Biochemist: The target is hypoxanthine phosphoribosyltransferase from the Terrabacteria group: MNNDILKVLYSTEQIDEACKRLGKQIQKVYADKVPVVIGVLKGATFFMSDIVRQADTYMEIDFIDVSSYHGTTQSSGKVDLVTDISTDVSGRDVLIIEDIVDTGRTLKFLMDNLTKRGARSIKVCTLLDKPAGRQLEANSDFIGFEVPNEFVVGYGLDYDEKYRNLPYIGVLKPEIYTNN

The starting binder is a nanobody: EVQLVESGGGLVQAGDSLRLSCTASGRTLSNLVVAWFRQAPGKEREFVSVIRLKRGITDYADSVRGRFSISADSAKNTVYLQMNSLKPEDTAVYYCAVTPPRSSGYYQTEGRYLHWGQGTQVTVSS

Here is the predicted structure of the unmutated complex.
């Protein structure tokens, strides 16, 4: 698995430092507000777990699983809930935790959905922001790193479900997906 | 590293058919997501069609659904866009683009794609 990586973009140590920085920012913004912090499965699994433990303030945690696919024909931009949150967000301050924001489509869907459920405020924390992927105006409030226009894996990010469990973020060797 | 070459463009009349080809040199397309985008003069680039070769999954923009068909020939390392019942509004430069797949994702956005061809002109006269 490690031999398939061309280069490490963000080491385990760099990710840990980013989580600490972001955790302090979240702690400051949400002091005495008791936010509902929602991790977006599967990609944000590790980031969510690491970042919430870096914010010393009361919060409730939950997870949501969304898909751009519903069956084999759902690539046209429709987003469906695979697993919904159990927390009532009416009147609550909500923080969404994402692994990467590139197109903004998942983020737009979540913000609209939670607004309809009566969330008082919605902010977004993303580990990675990929400016080259933008289609919608959906900006993150807290950003770990900006990434270049490369295909990255690790720390929850996948190539066809693989590499999520790498403890760093790296560029996948092109021969892994282009080899005969 | 992935170098894409589009071909098959040209001048045709409304109602005609045309087949575009996208070929990669040095690298296989079989594990990639391959899409066609187009850009008409004075307009933004828009999604046309996509194929995920490994799974055989295809999708189309509503404006071309039923008229265009995307397919692949793995032996020739080539993706085709068959364009039937062409209309003047199909006039554009057509681009091929590729990206590796994630388990899920939205592939109709140009920013999702890592490698682009230089494009082939399609002109449909009335």
């Amino acid at each position: 698995m490690n031999n398939d990586i061309l280069k490490v973009l963000y080491s385990t140590e760099q990710i840990d430092e980013a989580c600490k920085r972001l955790g302090k920012q979240i702690q400051k913004v949400y002091a005495d507000k008791v936010p509902v912090v929602i991790g977006v499965l599967k990609g944000a699994t590790f980031f969510m777990s690491d970042i919430v433990r870096q914010a010393d303030t009361y919060m409730e945690i939950d997870f949501i699983d969304v898909s751009s696919y519903h069956g084999t024909t759902q690539s046209s931009g429709k987003v469906d809930l695979v697993t919904d949150i159990s927390t009532d967000v009416s009147g609550r301050d909500v923080l969404i935790i994402e692994d990467i924001v590139d197109t903004g489509r998942t983020l737009k869907f979540l913000m609209d959905n939670l607004t309809k459920r009566g969330a008082r405020s919605i902010k977004v924390c993303t580990l990675l922001d990929k400016p080259a992927g933008r289609q919608l105006e959906a900006n993150s409030d807290f950003i770990g790193f900006e990434v270049p226009n490369e295909f990255v894996v690790g720390y929850g990010l996948d190539y066809d479900e693989k590499y999520r469990n790498l403890p760093y973020i790296g560029v996948l060797k092109p021969e892994i997906y282009t080899n005969n | 590293e992935v170098q894409l070459v589009e071909s098959g463009g040209g001048l045709v009349q409304a109602g005609d058919s045309l087949r575009l080809s996208c070929t990669a040199s040095g690298r296989t397309l079989s594990n990639l997501v391959v899409a066609w985008f187009r850009q008409a003069p004075g307009k933004e680039r828009e999604f046309v069609s996509v194929i995920r070769l490994k799974r055989g999954i295809t999708d189309y923009a509503d404006s071309v659904r039923g008229r265009f068909s995307i397919s692949a020939d793995s032996a020739k390392n080539t993706v085709y866009l068959q364009m039937n019942s062409l209309k003047p509004e199909d006039t554009a430069v057509y681009y091929c683009a590729v990206t590796p797949p994630r388990s899920s994702g939205y592939y109709q956005t140009e920013g999702r794609y890592l490698h682009w061809g230089q494009g082939t002109q399609v002109t449909v006269s009335s």

How does it sit?

Structural biologist: Every structure and outcome here is a computed prediction, with nothing measured. Numbering runs sequentially along each chain, without an antibody scheme. CDR1 lies along the target's tail, Tyr177 to Asn180. In CDR2, Arg52 and Arg55 form salt bridges with target Asp160. CDR3 rests on target Phe151, Tyr159 and Tyr177, and hydrogen-bonds around target Asp158.

Biochemist: Binder Pro100 touches those aromatic residues. Does Pro100 to Tyr make a better or a worse binder?

Structural biologist: A worse one, by prediction. No reliable pose emerges, so new contacts are unknown. Tyrosine may be too bulky there, or the loop may need proline's rigidity.

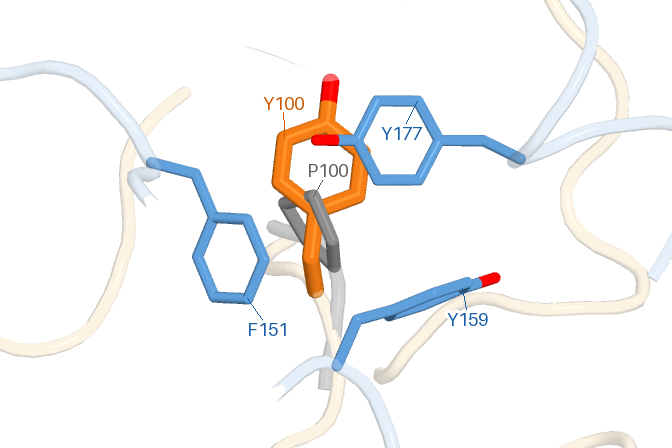
Binder Pro100 to Tyr, old side chain gray and new orange, with target Phe151, Tyr159 and Tyr177 in blue. Here and below, any dashes link polar atoms that lie close in one sampled model; a bond that most other predictions lack is treated as absent in the text.

Biochemist: How does binding shift with Pro100 to Met plus Ser103 to Tyr? The proline meets that aromatic patch, and the serine hydrogen-bonds to target Asp158 and Arg164.

Structural biologist: Predicted binding shifts far downward, and the binder cannot be placed with confidence. Either larger side chain could crowd the interface, but their effects are inseparable here.

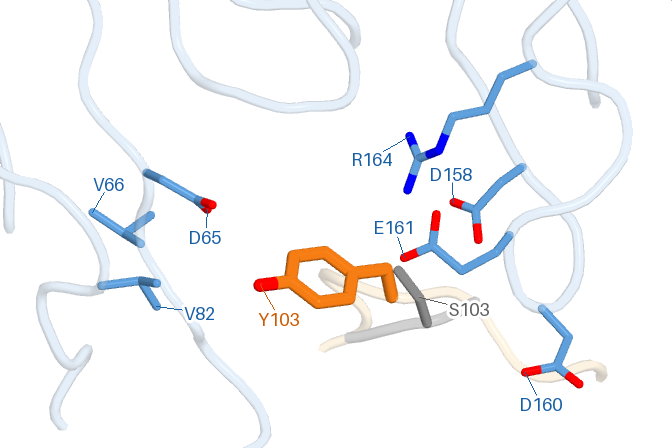
Binder Ser103 to Tyr, with target Asp158, Asp160, Glu161 and Arg164.

Biochemist: Explain what Leu32 to Phe, Arg55 to Tyr and Ile57 to Gly do together. The leucine rests on target Tyr177, the arginine pairs with Asp160, and the isoleucine grazes Thr72.

Structural biologist: They impair predicted binding. The phenylalanine adds target Thr178 and the tyrosine hydrogen-bonds to target Asp160. That aspartate loses its salt bridges to binder positions 52 and 55 and gains one to binder Lys54, perhaps a poor exchange.

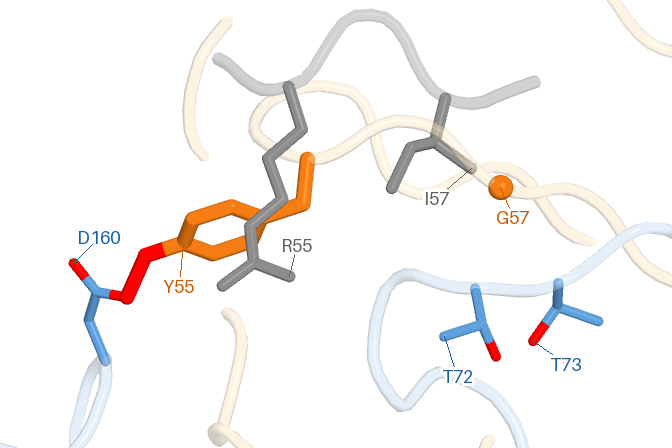
Binder Ile57 to Gly and Arg55 to Tyr, with target Thr72, Thr73 and Asp160.

Biochemist: Binder Tyr107 leans on target Tyr69. How's binding affected by Tyr107 to Asn?

Structural biologist: It isn't, really, in the prediction. Asparagine finds no lasting partner, which suggests the ring contact is dispensable. The starting design remains the incumbent, our best so far.

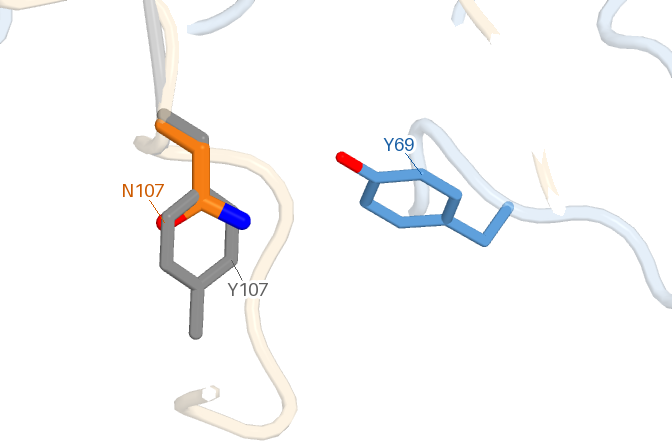
Binder Tyr107 to Asn near target Tyr69, with the old binder laid onto the new pose.

Biochemist: Is the binder better or worse with Arg102 to Phe, Tyr106 to Trp and Leu114 to Ser? On the target, the arginine touches Phe151 and bonds to the backbone of Val152 and Asp158, the tyrosine bonds to Arg105, and the leucine covers Asn149 through Phe151.

Structural biologist: Worse, as modelled, and without a dependable pose. Phenylalanine cannot supply arginine's hydrogen bonds, a plausible cause, though the other mutations may contribute.

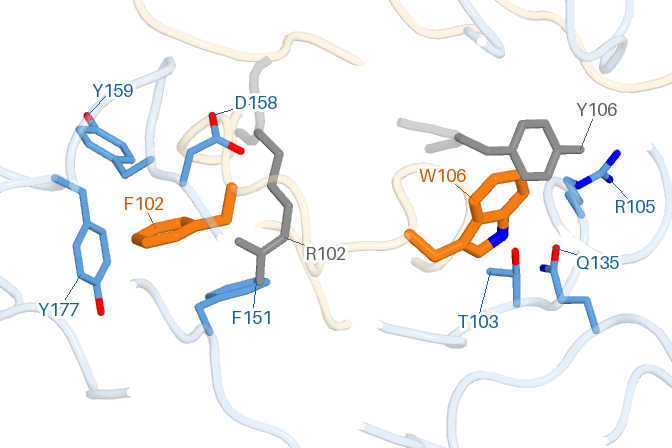
Binder Arg102 to Phe and Tyr106 to Trp, with target Arg105, Phe151 and Asp158.

Biochemist: Does binding shift with Pro100 to Leu, Ser104 to Ile and Gly105 to Trp? The proline sits on the aromatic patch, while the others skim the target loop around Tyr69.

Structural biologist: It shifts sharply downward in the prediction, leaving the pose unresolved. This stretch of CDR3 may lack room for so much bulk.

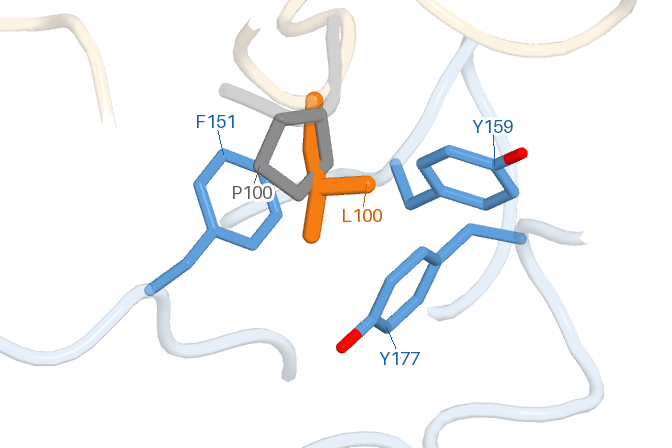
Binder Pro100 to Leu, with target Phe151, Tyr159 and Tyr177.

Biochemist: Explain the effect of Thr28 to Val, Leu32 to Ile and Ile57 to Asp. The threonine lies along the tail, backbone-bonded to target Thr178; the leucine touches target Tyr177, and the isoleucine brushes Thr72.

Structural biologist: They enhance predicted binding, and this design becomes the incumbent. Binder Val28 bonds backbone to backbone with target Asn179, Ile32 keeps target Tyr177, and Asp57 settles against target Thr72. Binder Asn31 gains hydrogen bonds to target Tyr159 and Asp160. CDR1 may be better seated, but no single mutation can take the credit.

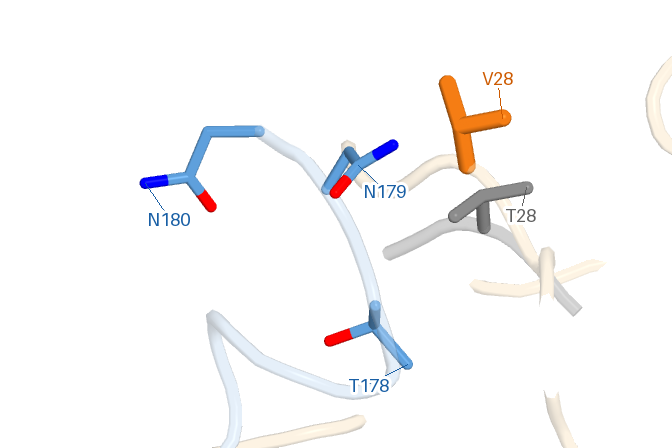
Binder Thr28 to Val, with target Thr178, Asn179 and Asn180.

Biochemist: How's binding affected by Asn31 to Asp, Ile32 to Phe and Tyr107 to Met? The first two hold the contacts you just described, and the tyrosine now has no steady partner.

Structural biologist: Negatively, by prediction, although the phenylalanine adds target Thr178 and the methionine reaches target Tyr69. Binder Asp31 puts a negative charge beside target Asp160, and binder Val28 loses its backbone bond. Those costs may outweigh the added packing.

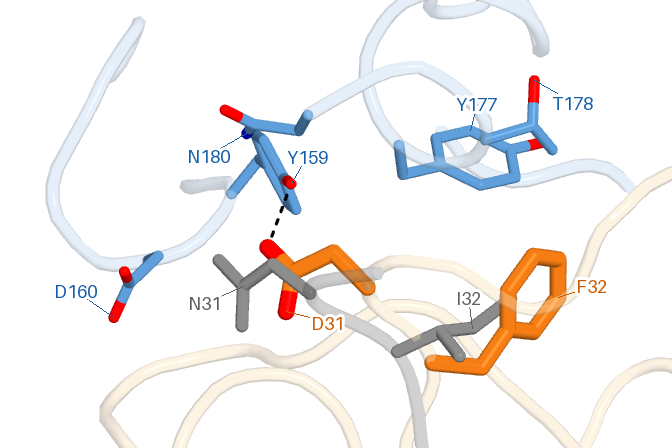
Binder Asn31 to Asp and Ile32 to Phe, with target Tyr159, Asp160, Tyr177 and Thr178.

Biochemist: Binder Tyr106 lies against target Gly77 and Arg105. Does Tyr106 to Phe give a better or a worse binder?

Structural biologist: Neither; predicted binding stays comparable, and the incumbent stands. The ring keeps target Arg105 and meets Ser68, Val79 and Thr106, so the hydroxyl seems unnecessary.

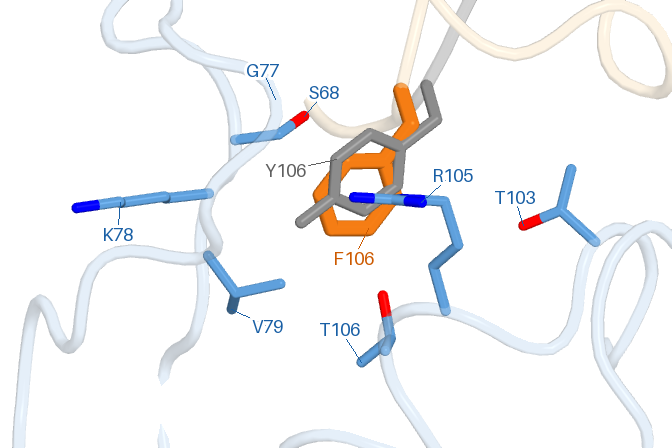
Binder Tyr106 to Phe, with target Ser68, Val79, Arg105 and Thr106.

Biochemist: How does binding shift with Pro101 to Lys, Tyr106 to Gln and Leu114 to Asn? On the target, the proline touches Tyr159 and backbone-bonds to Asp160, the tyrosine meets Arg105, and the leucine meets Glu150.

Structural biologist: Steeply downward, as computed. The lysine forms a salt bridge with target Asp160, but binder Arg52 loses its own. Glutamine keeps target Arg105, while asparagine hardly reaches the surface. Giving up proline's rigidity and leucine's packing may be the cost.

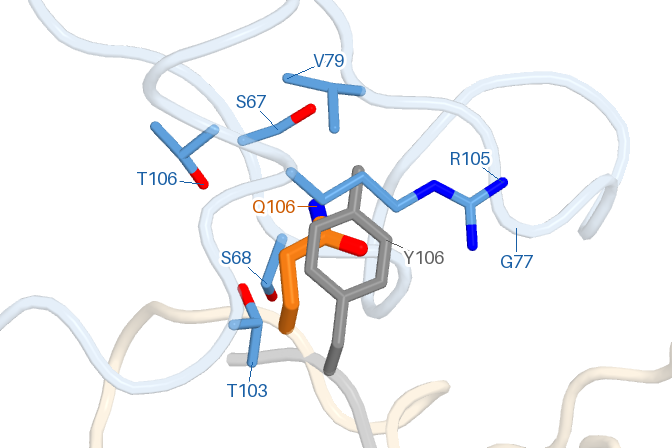
Binder Tyr106 to Gln, with target Gly77, Thr103 and Arg105.

Biochemist: Explain what Ser30 to Leu and Ser104 to Ala do. The first serine just grazes target Tyr177 and Asn179, the second target Ser68 and Tyr69.

Structural biologist: They enhance modelled binding, and both enter the incumbent. Binder Leu30 lies against target Thr178 and Asn179 and backbone-bonds to Tyr177, while Ala104 only skims target Gly71. Binder Leu114 also engages target Asn149. A closer fit to the tail is the likeliest reason, though neither mutation is isolated.

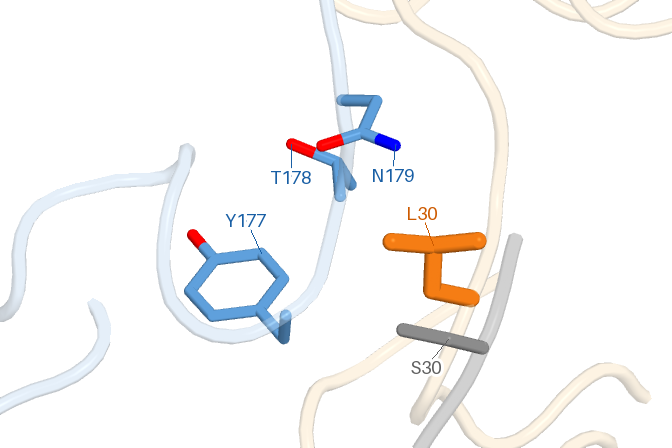
Binder Ser30 to Leu, with target Tyr177, Thr178 and Asn179.

Biochemist: Binder Ser103 hydrogen-bonds to target Asp158, Glu161 and Arg164. How's binding affected by Ser103 to Gly?

Structural biologist: Hardly at all, by prediction, so serine stays. Glycine retains only the backbone bond to target Asp158. The side-chain bonds apparently add little, perhaps because they merely replace bonds to water.

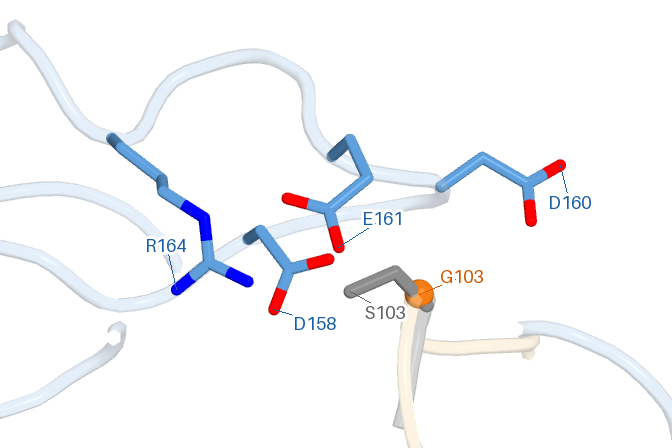
Binder Ser103 to Gly, with target Asp158, Glu161 and Arg164.

Biochemist: Binder Asn31 hydrogen-bonds to target Tyr159 and Asp160, and through its backbone to Tyr177. Is Asn31 to His better or worse?

Structural biologist: It gives a worse predicted binder. Histidine still bonds to target Tyr159 and Asp160, but the backbone bond to target Tyr177 disappears, as does binder Arg27's contact with target Pro174. The larger ring may nudge CDR1 off the tail.

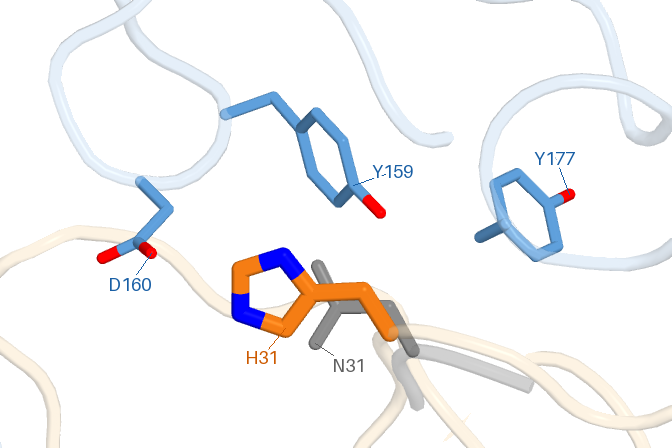
Binder Asn31 to His, with target Tyr159, Asp160 and Tyr177.

Biochemist: Does binding shift with Leu29 to Asn, Gly105 to His and Tyr113 to Lys? The originals make only glancing contact, near target Thr178, Ser68 and Asn149 respectively.

Structural biologist: Computed binding shifts far downward, with no trustworthy pose. The old contacts don't explain that. The leucine and tyrosine might support the binder's own loops, or the glycine might allow a necessary turn.

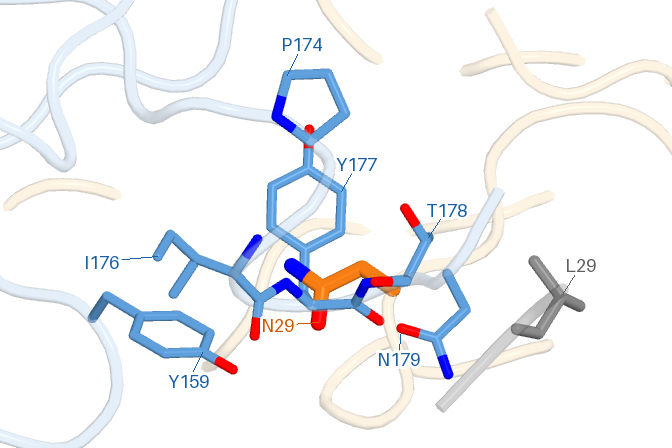
Binder Leu29 to Asn, laid onto the earlier design's pose, with target Tyr177, Thr178 and Asn179.

Biochemist: Explain the effect of Asn31 to Arg, Asp57 to Gly and Tyr106 to Asp. On the target, the asparagine links Tyr159, Asp160 and Tyr177, the aspartate now grazes Thr73, and the tyrosine touches Arg105 and the loop around Ser75.

Structural biologist: They greatly impair predicted binding, despite new salt bridges from binder Arg31 to target Asp160 and binder Asp106 to target Arg105. The new arginine also approaches the positive target Lys162, and binder Leu30 and Leu114 lose backbone bonds. Repulsion and poorer seating may outweigh the charge pairs.

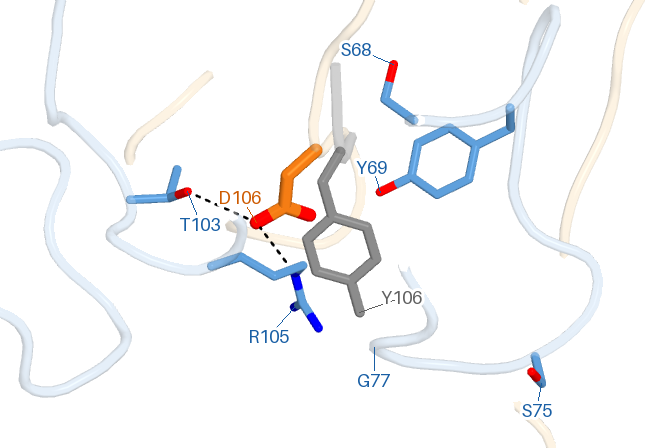
Binder Tyr106 to Asp, with target Ser75, Thr103 and Arg105.

Biochemist: Binder Thr109 rests on target Thr103 and Gln135. How's binding affected by Thr109 to Asp?

Structural biologist: Positively, in the prediction, making this the incumbent. The aspartate hydrogen-bonds to target Thr103, and binder Tyr107 regains target Tyr69. A carboxylate is a good hydrogen-bond acceptor, which may more than offset the like charge of target Asp102 nearby.

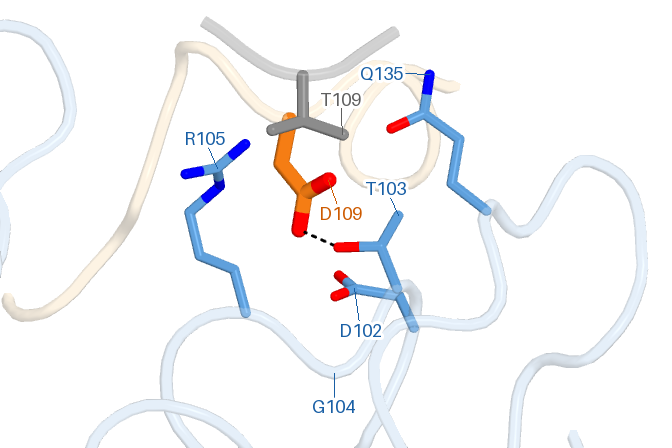
Binder Thr109 to Asp, with target Asp102, Thr103 and Gln135.

Biochemist: Do Ile32 to Val and Tyr106 to Asn make a better or a worse binder? The isoleucine touches target Tyr177, and the tyrosine target Tyr69 and Arg105.

Structural biologist: Neither; modelled binding is comparable, and the incumbent stays. Valine keeps target Tyr177, while asparagine makes only faint contact. The ring at binder position 106 therefore looks optional.

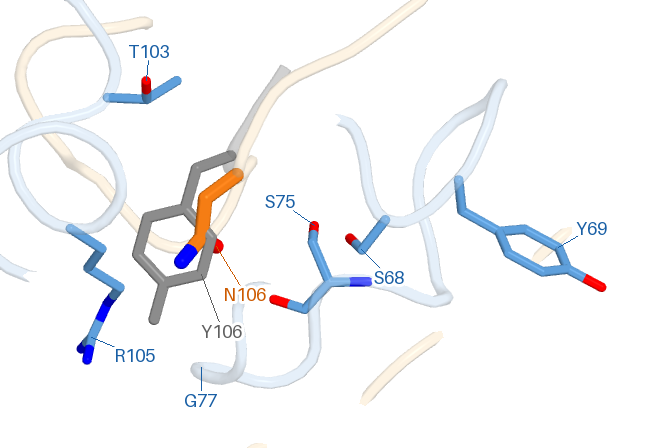
Binder Tyr106 to Asn, with target Tyr69, Gly77, Thr103 and Arg105.

Biochemist: How does binding shift with Thr58 to Lys and Thr99 to Asn? The first threonine's backbone bonds to target Thr73, and the second brushes target Phe151.

Structural biologist: Downward, by prediction. Lysine loses that bond and merely skims target Gly71 and Thr72, while asparagine remains marginal. The lost bond may matter, though either mutation could disturb its loop.

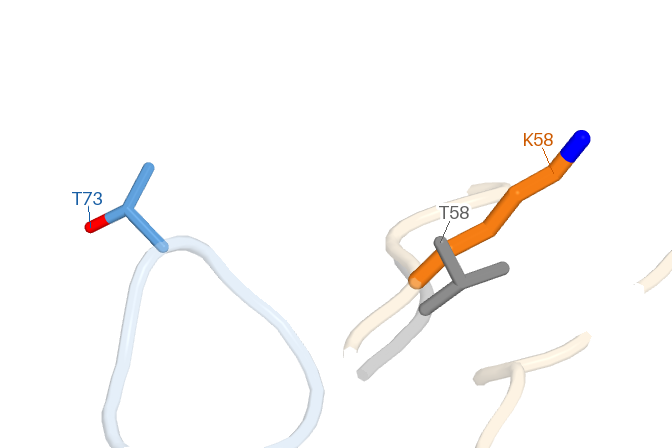
Binder Thr58 to Lys, with target Thr73.

Biochemist: Which design is best overall?

Structural biologist: The incumbent carrying Thr28 to Val, Ser30 to Leu, Leu32 to Ile, Ile57 to Asp, Ser104 to Ala and Thr109 to Asp. It is predicted to bind far better than the start, with a confidently modelled interface.

Its sequence is: EVQLVESGGGLVQAGDSLRLSCTASGRVLLNIVVAWFRQAPGKEREFVSVIRLKRGDTDYADSVRGRFSISADSAKNTVYLQMNSLKPEDTAVYYCAVTPPRSAGYYQDEGRYLHWGQGTQVTVSS

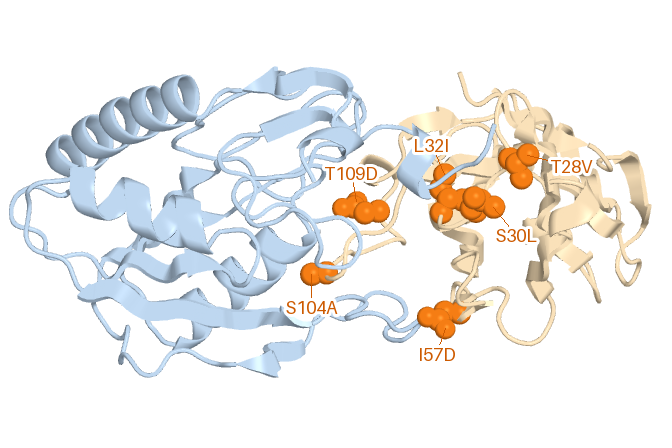
The whole final complex, target pale blue and binder pale orange, with side chains that differ from the start as orange spheres.

Biochemist: What does this target want from a binder?

Structural biologist: The predictions favor a compact CDR3 core: binder Pro100 on target Phe151, Tyr159 and Tyr177, Pro101 against target Tyr159 and Asp160, and Arg102 bonding to the target's backbone. Every design that changes these fares worse, though only Pro100 is changed alone. Small residues suit binder positions 103 to 105.

In CDR1, they favor aliphatic side chains at 28, 30 and 32, backbone hydrogen bonds to the target's tail, and Asn31 linking that tail to target Tyr159 and Asp160. Elsewhere, the favored design has binder Arg52 paired with target Asp160, Asp109 bonded to target Thr103, and Leu114 against target Asn149 and Glu150. Binder positions 106 and 107 tolerate some change.

The predictions argue against bulk in the CDR3 core and against larger or charged residues at binder position 31, although much of that evidence comes from combined mutations. They also discourage adding salt bridges at the expense of existing fit, or assuming that a residue with little target contact is free to change.